Mutations in a minibinder against a tail assembly chaperone-like protein

The target was a tail assembly chaperone E/41/14-like protein from Pseudonocardiaceae, possibly a single domain of the full protein.

Target sequence: MAKTYKFTQYISQAKVEPFPLELDDGQVLQIPAPDGDTVLEIEESRSSRRTLALLCGEHYERVRELVGSAPASVLNALVTDMVDHFGLSPVPPGGSSASLR

Its site comprised a helical face from L75 to D84, a neighboring stretch of helix and loop from I42 to T51, and a proline-rich loop from L88 to P93.

The starting binder had 80 residues: GYNFLKYQAQFFIFLKARFGPGQSREEKERLFEEAARDFLRWLRRRLRQLGPPIDEEAREMMRELYEAAREYFEEKYLNQ

Predicted complex (target, then binder):
């Protein structure tokens, strides 16, 4: 006995809003959510610079310029907020994949 | 190397879930140490799933992640 899962159901449910980043001049960058291929590449990446580029997409150069002249804690906080906003932090507490809360 | 920026972000998010109003300093310290132990155990398993045995570079990264998480914890949750 098999249950069938419809791919189109996942598409209609999968809406992640852009990450709205207000710059110091008041301009707001709308950084779109990474697609599935981009998420897989982030997970496989061994480079923090590549991860930032993948998260920021076409906005990478603008974001890199801003964080590159700021204290490192700014980069860390920004990436943490982006990862959290896009839901890219699968955090299985307690050492078992079967026990998530 | 290793994707330090990503793992650091995941660690900070993991920490954030444990803290709230009304917790004593002693309870926050205990919760931090439990969370750090759990996260680094999870990370070790994940690194093993990616392939090669955990090397000295990976162990150094995990030590650096702990120190970064400790600094973040002190700044965000103990200075409140």
């Amino acid at each position: 006995m098999a249950k069938t899962y419809k791919f189109t159901q996942y598409i209609s449910q999968a809406k992640v809003e852009p990450f709205p980043l207000e710059l110091d001049d008041g301009q707001v960058l709308q950084i779109p959510a990474p697609d599935g291929d981009t998420v897989l590449e982030i997970e496989e990446s061994r480079s923090s610079r590549r991860t930032l580029a993948l998260l920021c997409g076409e906005h990478y150069e603008r974001v890199r310029e801003l964080v590159g002249s700021a204290p490192a804690s700014v980069l860390n906080a920004l990436v943490t907020d982006m990862v959290d906003h896009f839901g890219l932090s699968p955090v299985p507490p307690g050492g078992s994949s079967a026990s998530l809360r | 190397g290793y994707n330090f920026l990503k793992y650091q972000a995941q660690f900070f998010i993991f920490l954030k879930a444990r803290f709230g109003p009304g917790q004593s300093r002693e309870e926050k310290e205990r919760l931090f140490e439990e969370a750090a132990r759990d996260f680094l155990r999870w990370l070790r398993r994940r690194l093993r799933q990616l392939g090669p045995p955990i090397d000295e570079e990976a162990r150094e990264m995990m030590r650096e992640l702990y120190e970064a998480a400790r600094e973040y914890f002190e700044e965000k949750y103990l200075n409140q």

Its first helix lay along the target's helical face, its N-terminus sat beside target R46, and its second helix reached target E43 and P92. All structures and effects on binding described here were computed, and none was tested experimentally. Each design was compared with the working design, meaning the best so far, initially the starting sequence.

W42Q, in the binder's second helix, was strongly disfavored by the calculation. The tryptophan had rested against target P92, and with glutamine the binder could not be placed reliably. Aromatic faces pair well with proline rings, and a flexible amide was probably a poor substitute.

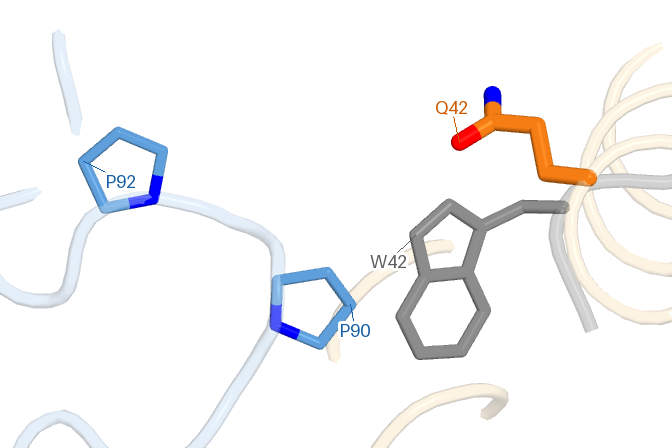
W42Q is shown near target P90 and P92, with the old side chain gray, the new one orange and target residues blue. Only one of the repeated predictions is pictured each time, with dashes for its possible hydrogen bonds; some don't hold up in repeat predictions, and the text doesn't count them.

I13M, in the first helix, came out far behind in the prediction. Isoleucine had sat among target V83, D84 and S89, whereas methionine gave no dependable complex. Both are hydrophobic, so the longer reach of methionine may have been the difficulty.

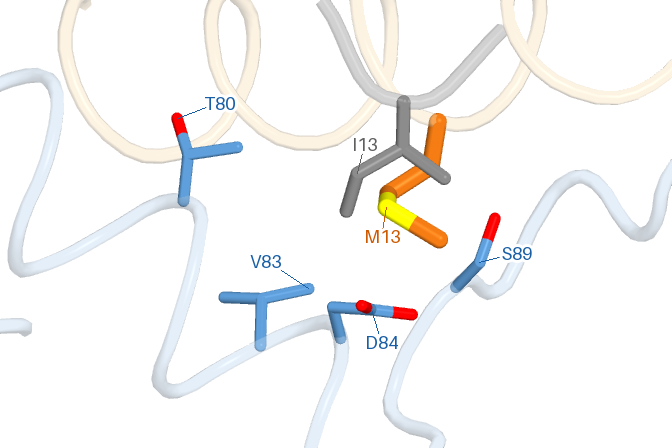
I13M is shown with target T80, V83, D84 and S89.

In the N-terminal loop, N3T was predicted to be deleterious. Asparagine had touched target R46 and hydrogen-bonded to T51 and the backbone of S45. The mutant's placement was uncertain, but the shorter, branched threonine plausibly could not span those partners.

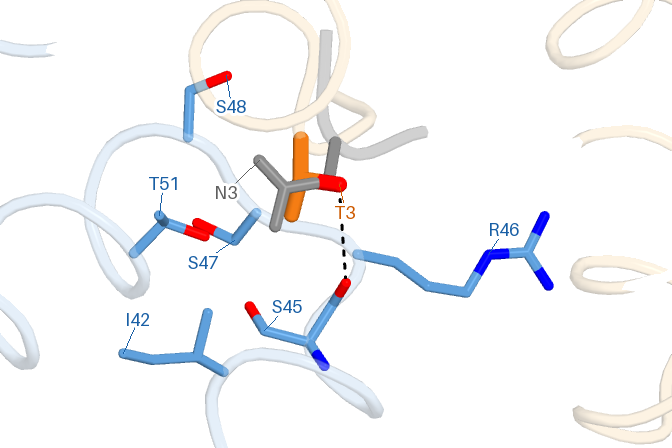
N3T is shown with target I42, S45 to S48, and T51.

W42I was predicted to be severely damaging. The ring that had met target P92 was gone, and no convincing binding arrangement emerged. Together with W42Q, this suggested that hydrophobicity alone could not replace the broad, flat surface of tryptophan.

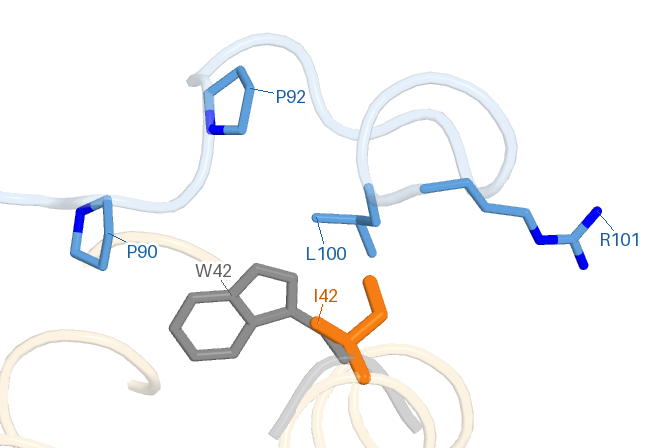
W42I is shown with target P90, P92, L100 and R101.

The calculation disfavored F4S, at the start of the first helix. The backbone of F4 had hydrogen-bonded to target S48, which serine only grazed, and binder Q8 lost its packing against target N76. Since the lost bond came from the backbone, the phenyl ring may have helped indirectly by positioning the end of the helix.

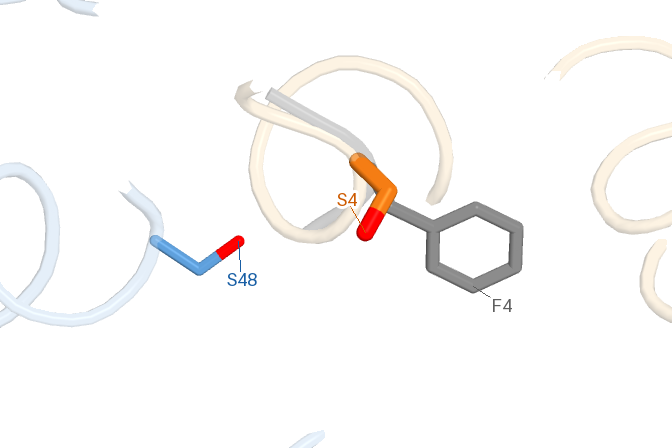
F4S is shown beside target S48.

Y2V, in the N-terminal loop, came out behind in the prediction. Tyrosine had lain against target R46, while valine left the binder's position unresolved. An aromatic ring can stack on arginine's flat, charged group, an option that valine lacks.

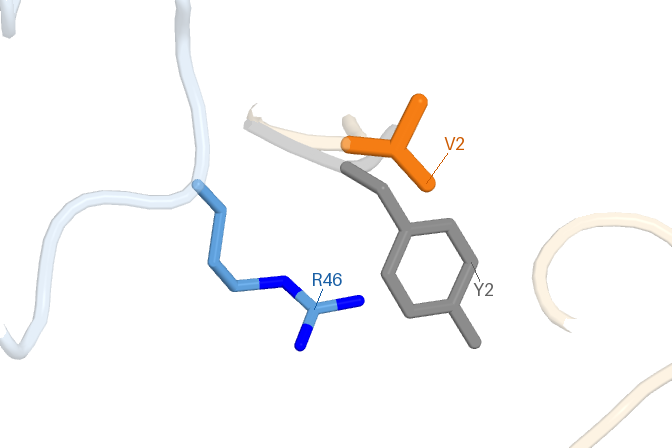
Y2V is shown beside target R46.

Q10R, in the first helix, was predicted to be damaging. Glutamine had contacted target S89, and the arginine design yielded no trustworthy structure. A longer, charged side chain may have fitted poorly at the entrance to the target's proline-rich loop.

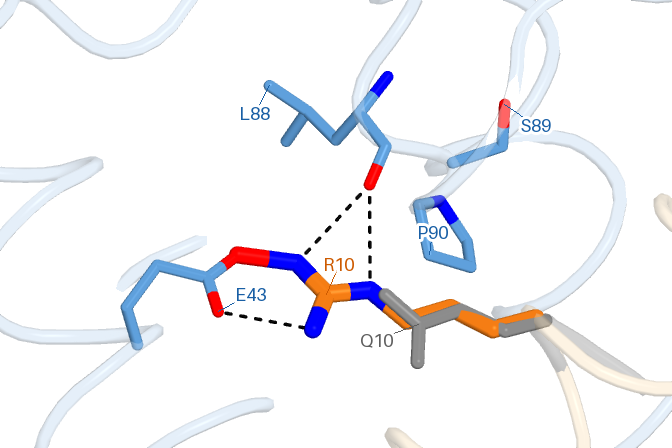
Q10R is shown with target E43, L88, S89 and P90.

P52Y, in the loop after the second helix, was favored by the calculation and entered the working design. Proline had made no consistent target contact, but tyrosine packed against target R46 and hydrogen-bonded to it. This added attachment apparently outweighed the loss of packing between binder Q8 and target N76.

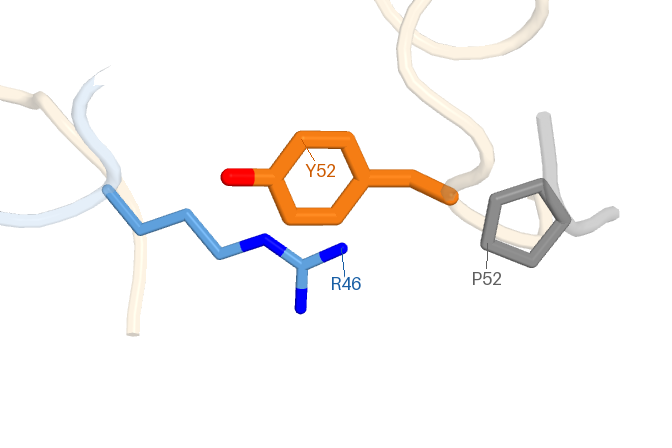
P52Y is shown beside target R46.

At the same position, Y52I was predicted to be neutral. Isoleucine kept the packing on target R46 without the hydrogen bond. Polar contacts also rearranged around binder Y2, N3 and K6, including a new backbone bond from Y2 to target R46. Either packing was the main contribution of position 52 or these shifts compensated. The working design kept tyrosine.

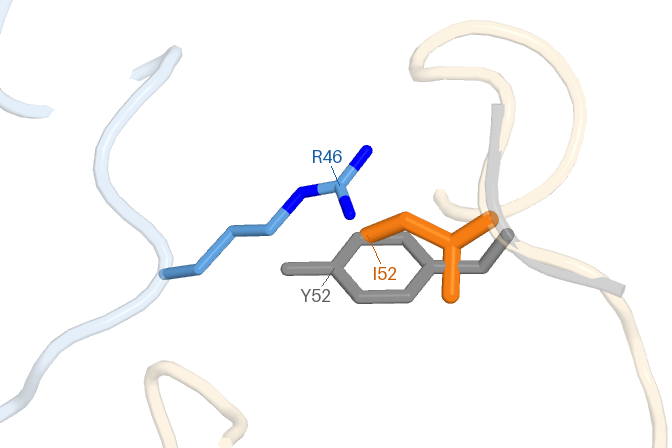
Y52I is shown beside target R46.

R18Y, late in the first helix, came out ahead in the prediction and was carried forward. Arginine had only brushed target S97, whereas tyrosine settled against P92. Binder A17 also gained contact with target P92, binder F14 met P90, and the backbone of binder Q10 hydrogen-bonded to S89. The new ring seemed to help seat the whole proline-rich loop against the helix.

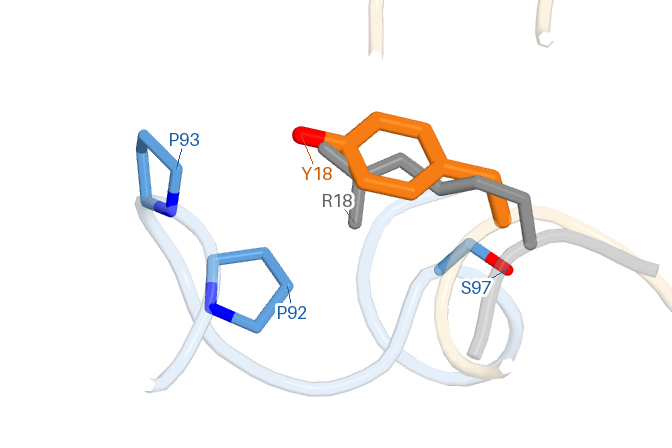
R18Y is shown with target P92, P93 and S97.

Next door, A17S was predicted to be tolerated. Serine touched target P92 as alanine had, although binder L50 lost its contact with target E44. Small size may have mattered more than polarity here. With no clear gain, alanine stayed.

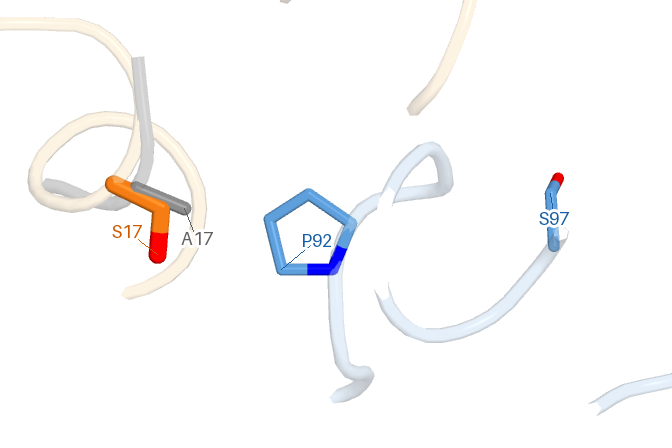
A17S is shown with target P92 and S97.

The calculation strongly disfavored K16V. This first-helix lysine had formed a salt bridge with target D84, and the valine design could not be positioned with confidence. Losing the charge pair was a likely cause, though valine's modest helix propensity could have contributed.

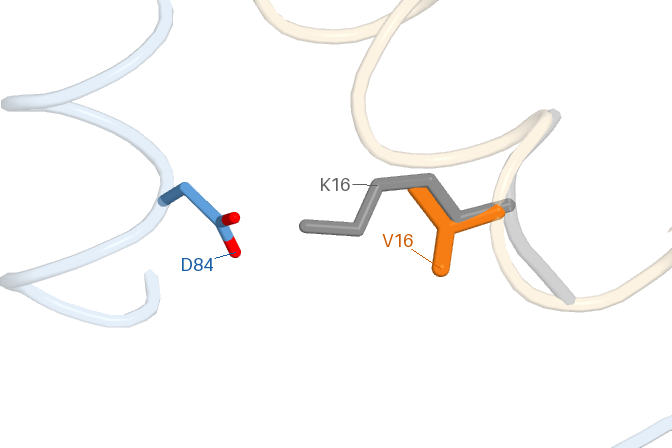
K16V is shown beside target D84, with the variant laid onto the earlier design's pose.

A9M was predicted to be highly deleterious. From the middle of the first helix, alanine's methyl group had nestled among target V79, T80 and V83. Methionine gave no reliable complex, probably because closely packed helices left no room for it.

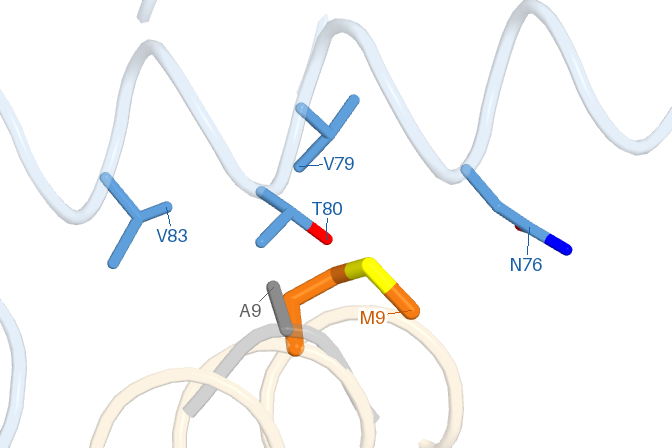
A9M is shown with target N76, V79, T80 and V83.

One turn earlier, L5M came out about level in the prediction, and leucine was retained. Methionine preserved packing against target S48, L75 and V79, while losing the N76 contact and the backbone hydrogen bond to S48. This largely hydrophobic patch appeared to accept either shape.

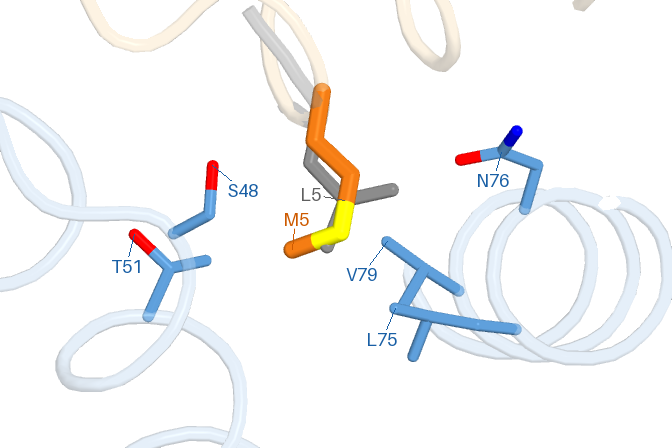
L5M is shown with target S48, T51, L75, N76 and V79.

Q8V, in the first helix, fell far behind in the prediction. A hydrogen bond to target N76 gave way to simple packing, and the binder shifted. Binder L5 lost contact with target N76, Q10 lost its backbone bond to target S89, and F14 left target P90. The glutamine's amide may therefore have helped hold the entire helix in register.

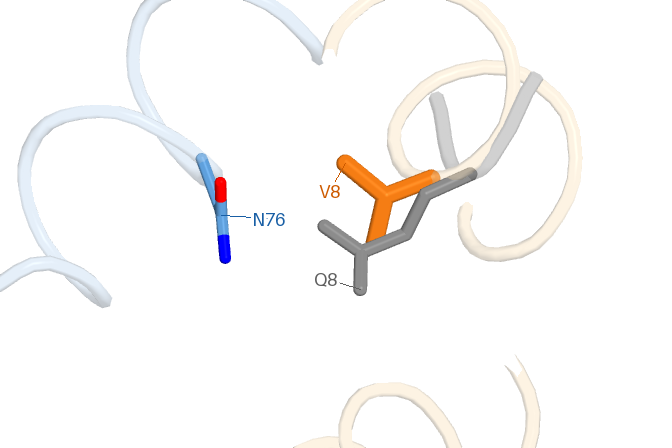
Q8V is shown beside target N76.

I13G was predicted to be neutral and was not adopted. Isoleucine had contacted target T80, V83, D84 and S89, while glycine scarcely reached S89. Binder K6 and K16 gained packing on target I42 and D84, respectively, and binder Q10 lost packing on P90. Those adjustments may have compensated, but the contacts did not fully explain why removing the side chain cost so little.

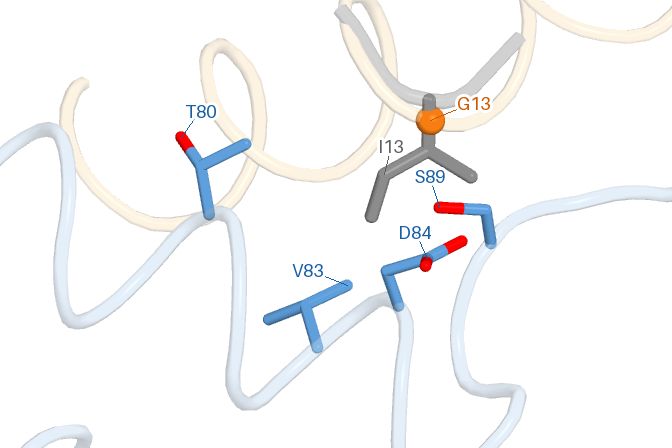
I13G is shown with target T80, V83, D84 and S89.

I13R was heavily disfavored by the calculation. Arginine formed a salt bridge with target D84 and still touched S89, but gave up isoleucine's contacts with T80 and V83. New contacts from binder N3 and K6 did not rescue it. Because glycine had been tolerated, lost packing alone was an unlikely explanation. As with methionine, a long side chain seemed harder to accommodate than an empty space.

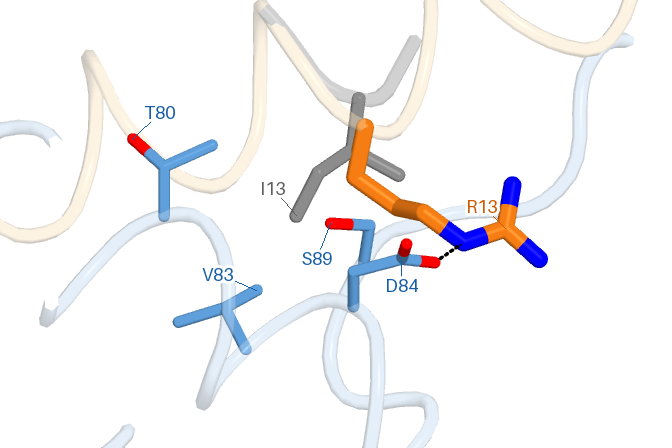
I13R is shown with target T80, V83, D84 and S89.

K6L, early in the first helix, was predicted to be advantageous and joined the working design. Lysine had hydrogen-bonded to the backbone of target I42 and E43, whereas leucine packed against I42 and V83. Binder Y2 and N3 gained hydrogen bonds to the backbone of target R46 and I42, respectively. N3 also moved its packing from target R46 to S45, and binder L5 lost contact with N76. A nonpolar side chain probably suited the space between two hydrophobic target residues better than a charged one.

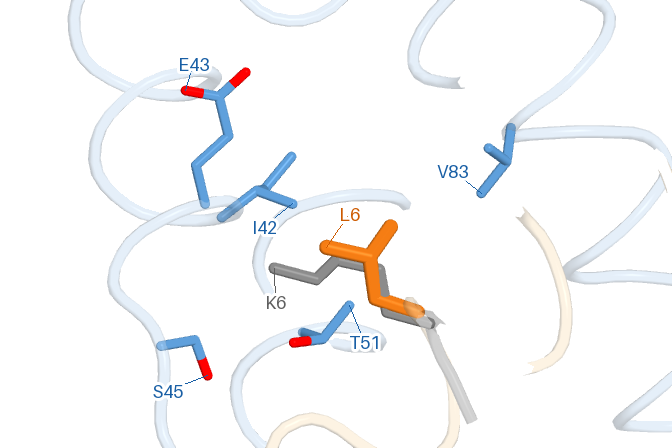
K6L is shown with target I42, E43, S45, T51 and V83.

The best design of the series was P52Y+R18Y+K6L, which came out far ahead of the starting sequence in the prediction.

Final sequence: GYNFLLYQAQFFIFLKAYFGPGQSREEKERLFEEAARDFLRWLRRRLRQLGYPIDEEAREMMRELYEAAREYFEEKYLNQ

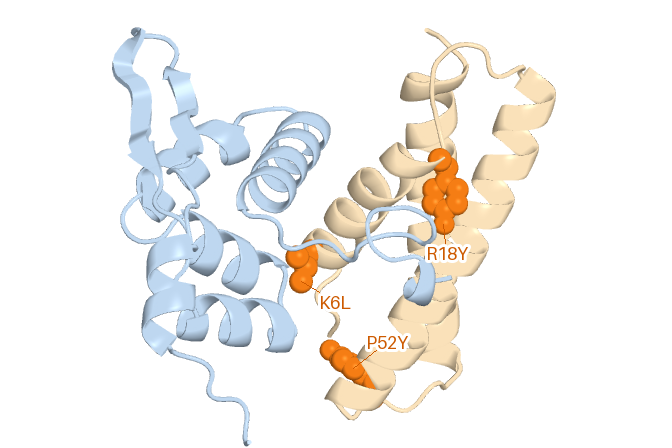
The final complex is shown with the target pale blue, the binder pale orange and the side chains of P52Y+R18Y+K6L as orange spheres.

Overall, the predictions favored a binder whose first helix carried most of the interface. Its hydrophobic center called for leucine or methionine at position 5, leucine at 6 against target I42 and V83, and a small alanine at 9. Around that center, the preferred residues were polar: N3 for target T51 and nearby backbone, Q8 for target N76, Q10 for target L88 and S89, and K16 for target D84. Aromatic residues were favored on the flanks, with Y18 and W42 against the target's prolines, Y2 beside target R46, and F4 at the start of the helix. Position 52 did best with a side chain that reached target R46, either tyrosine or isoleucine.

The changes to avoid, by these predictions, were long side chains at binder positions 9 and 13, arginine at 10, short branched replacements for the polar residues at 3, 8 and 16, and removal of the rings at 2, 4 and 42.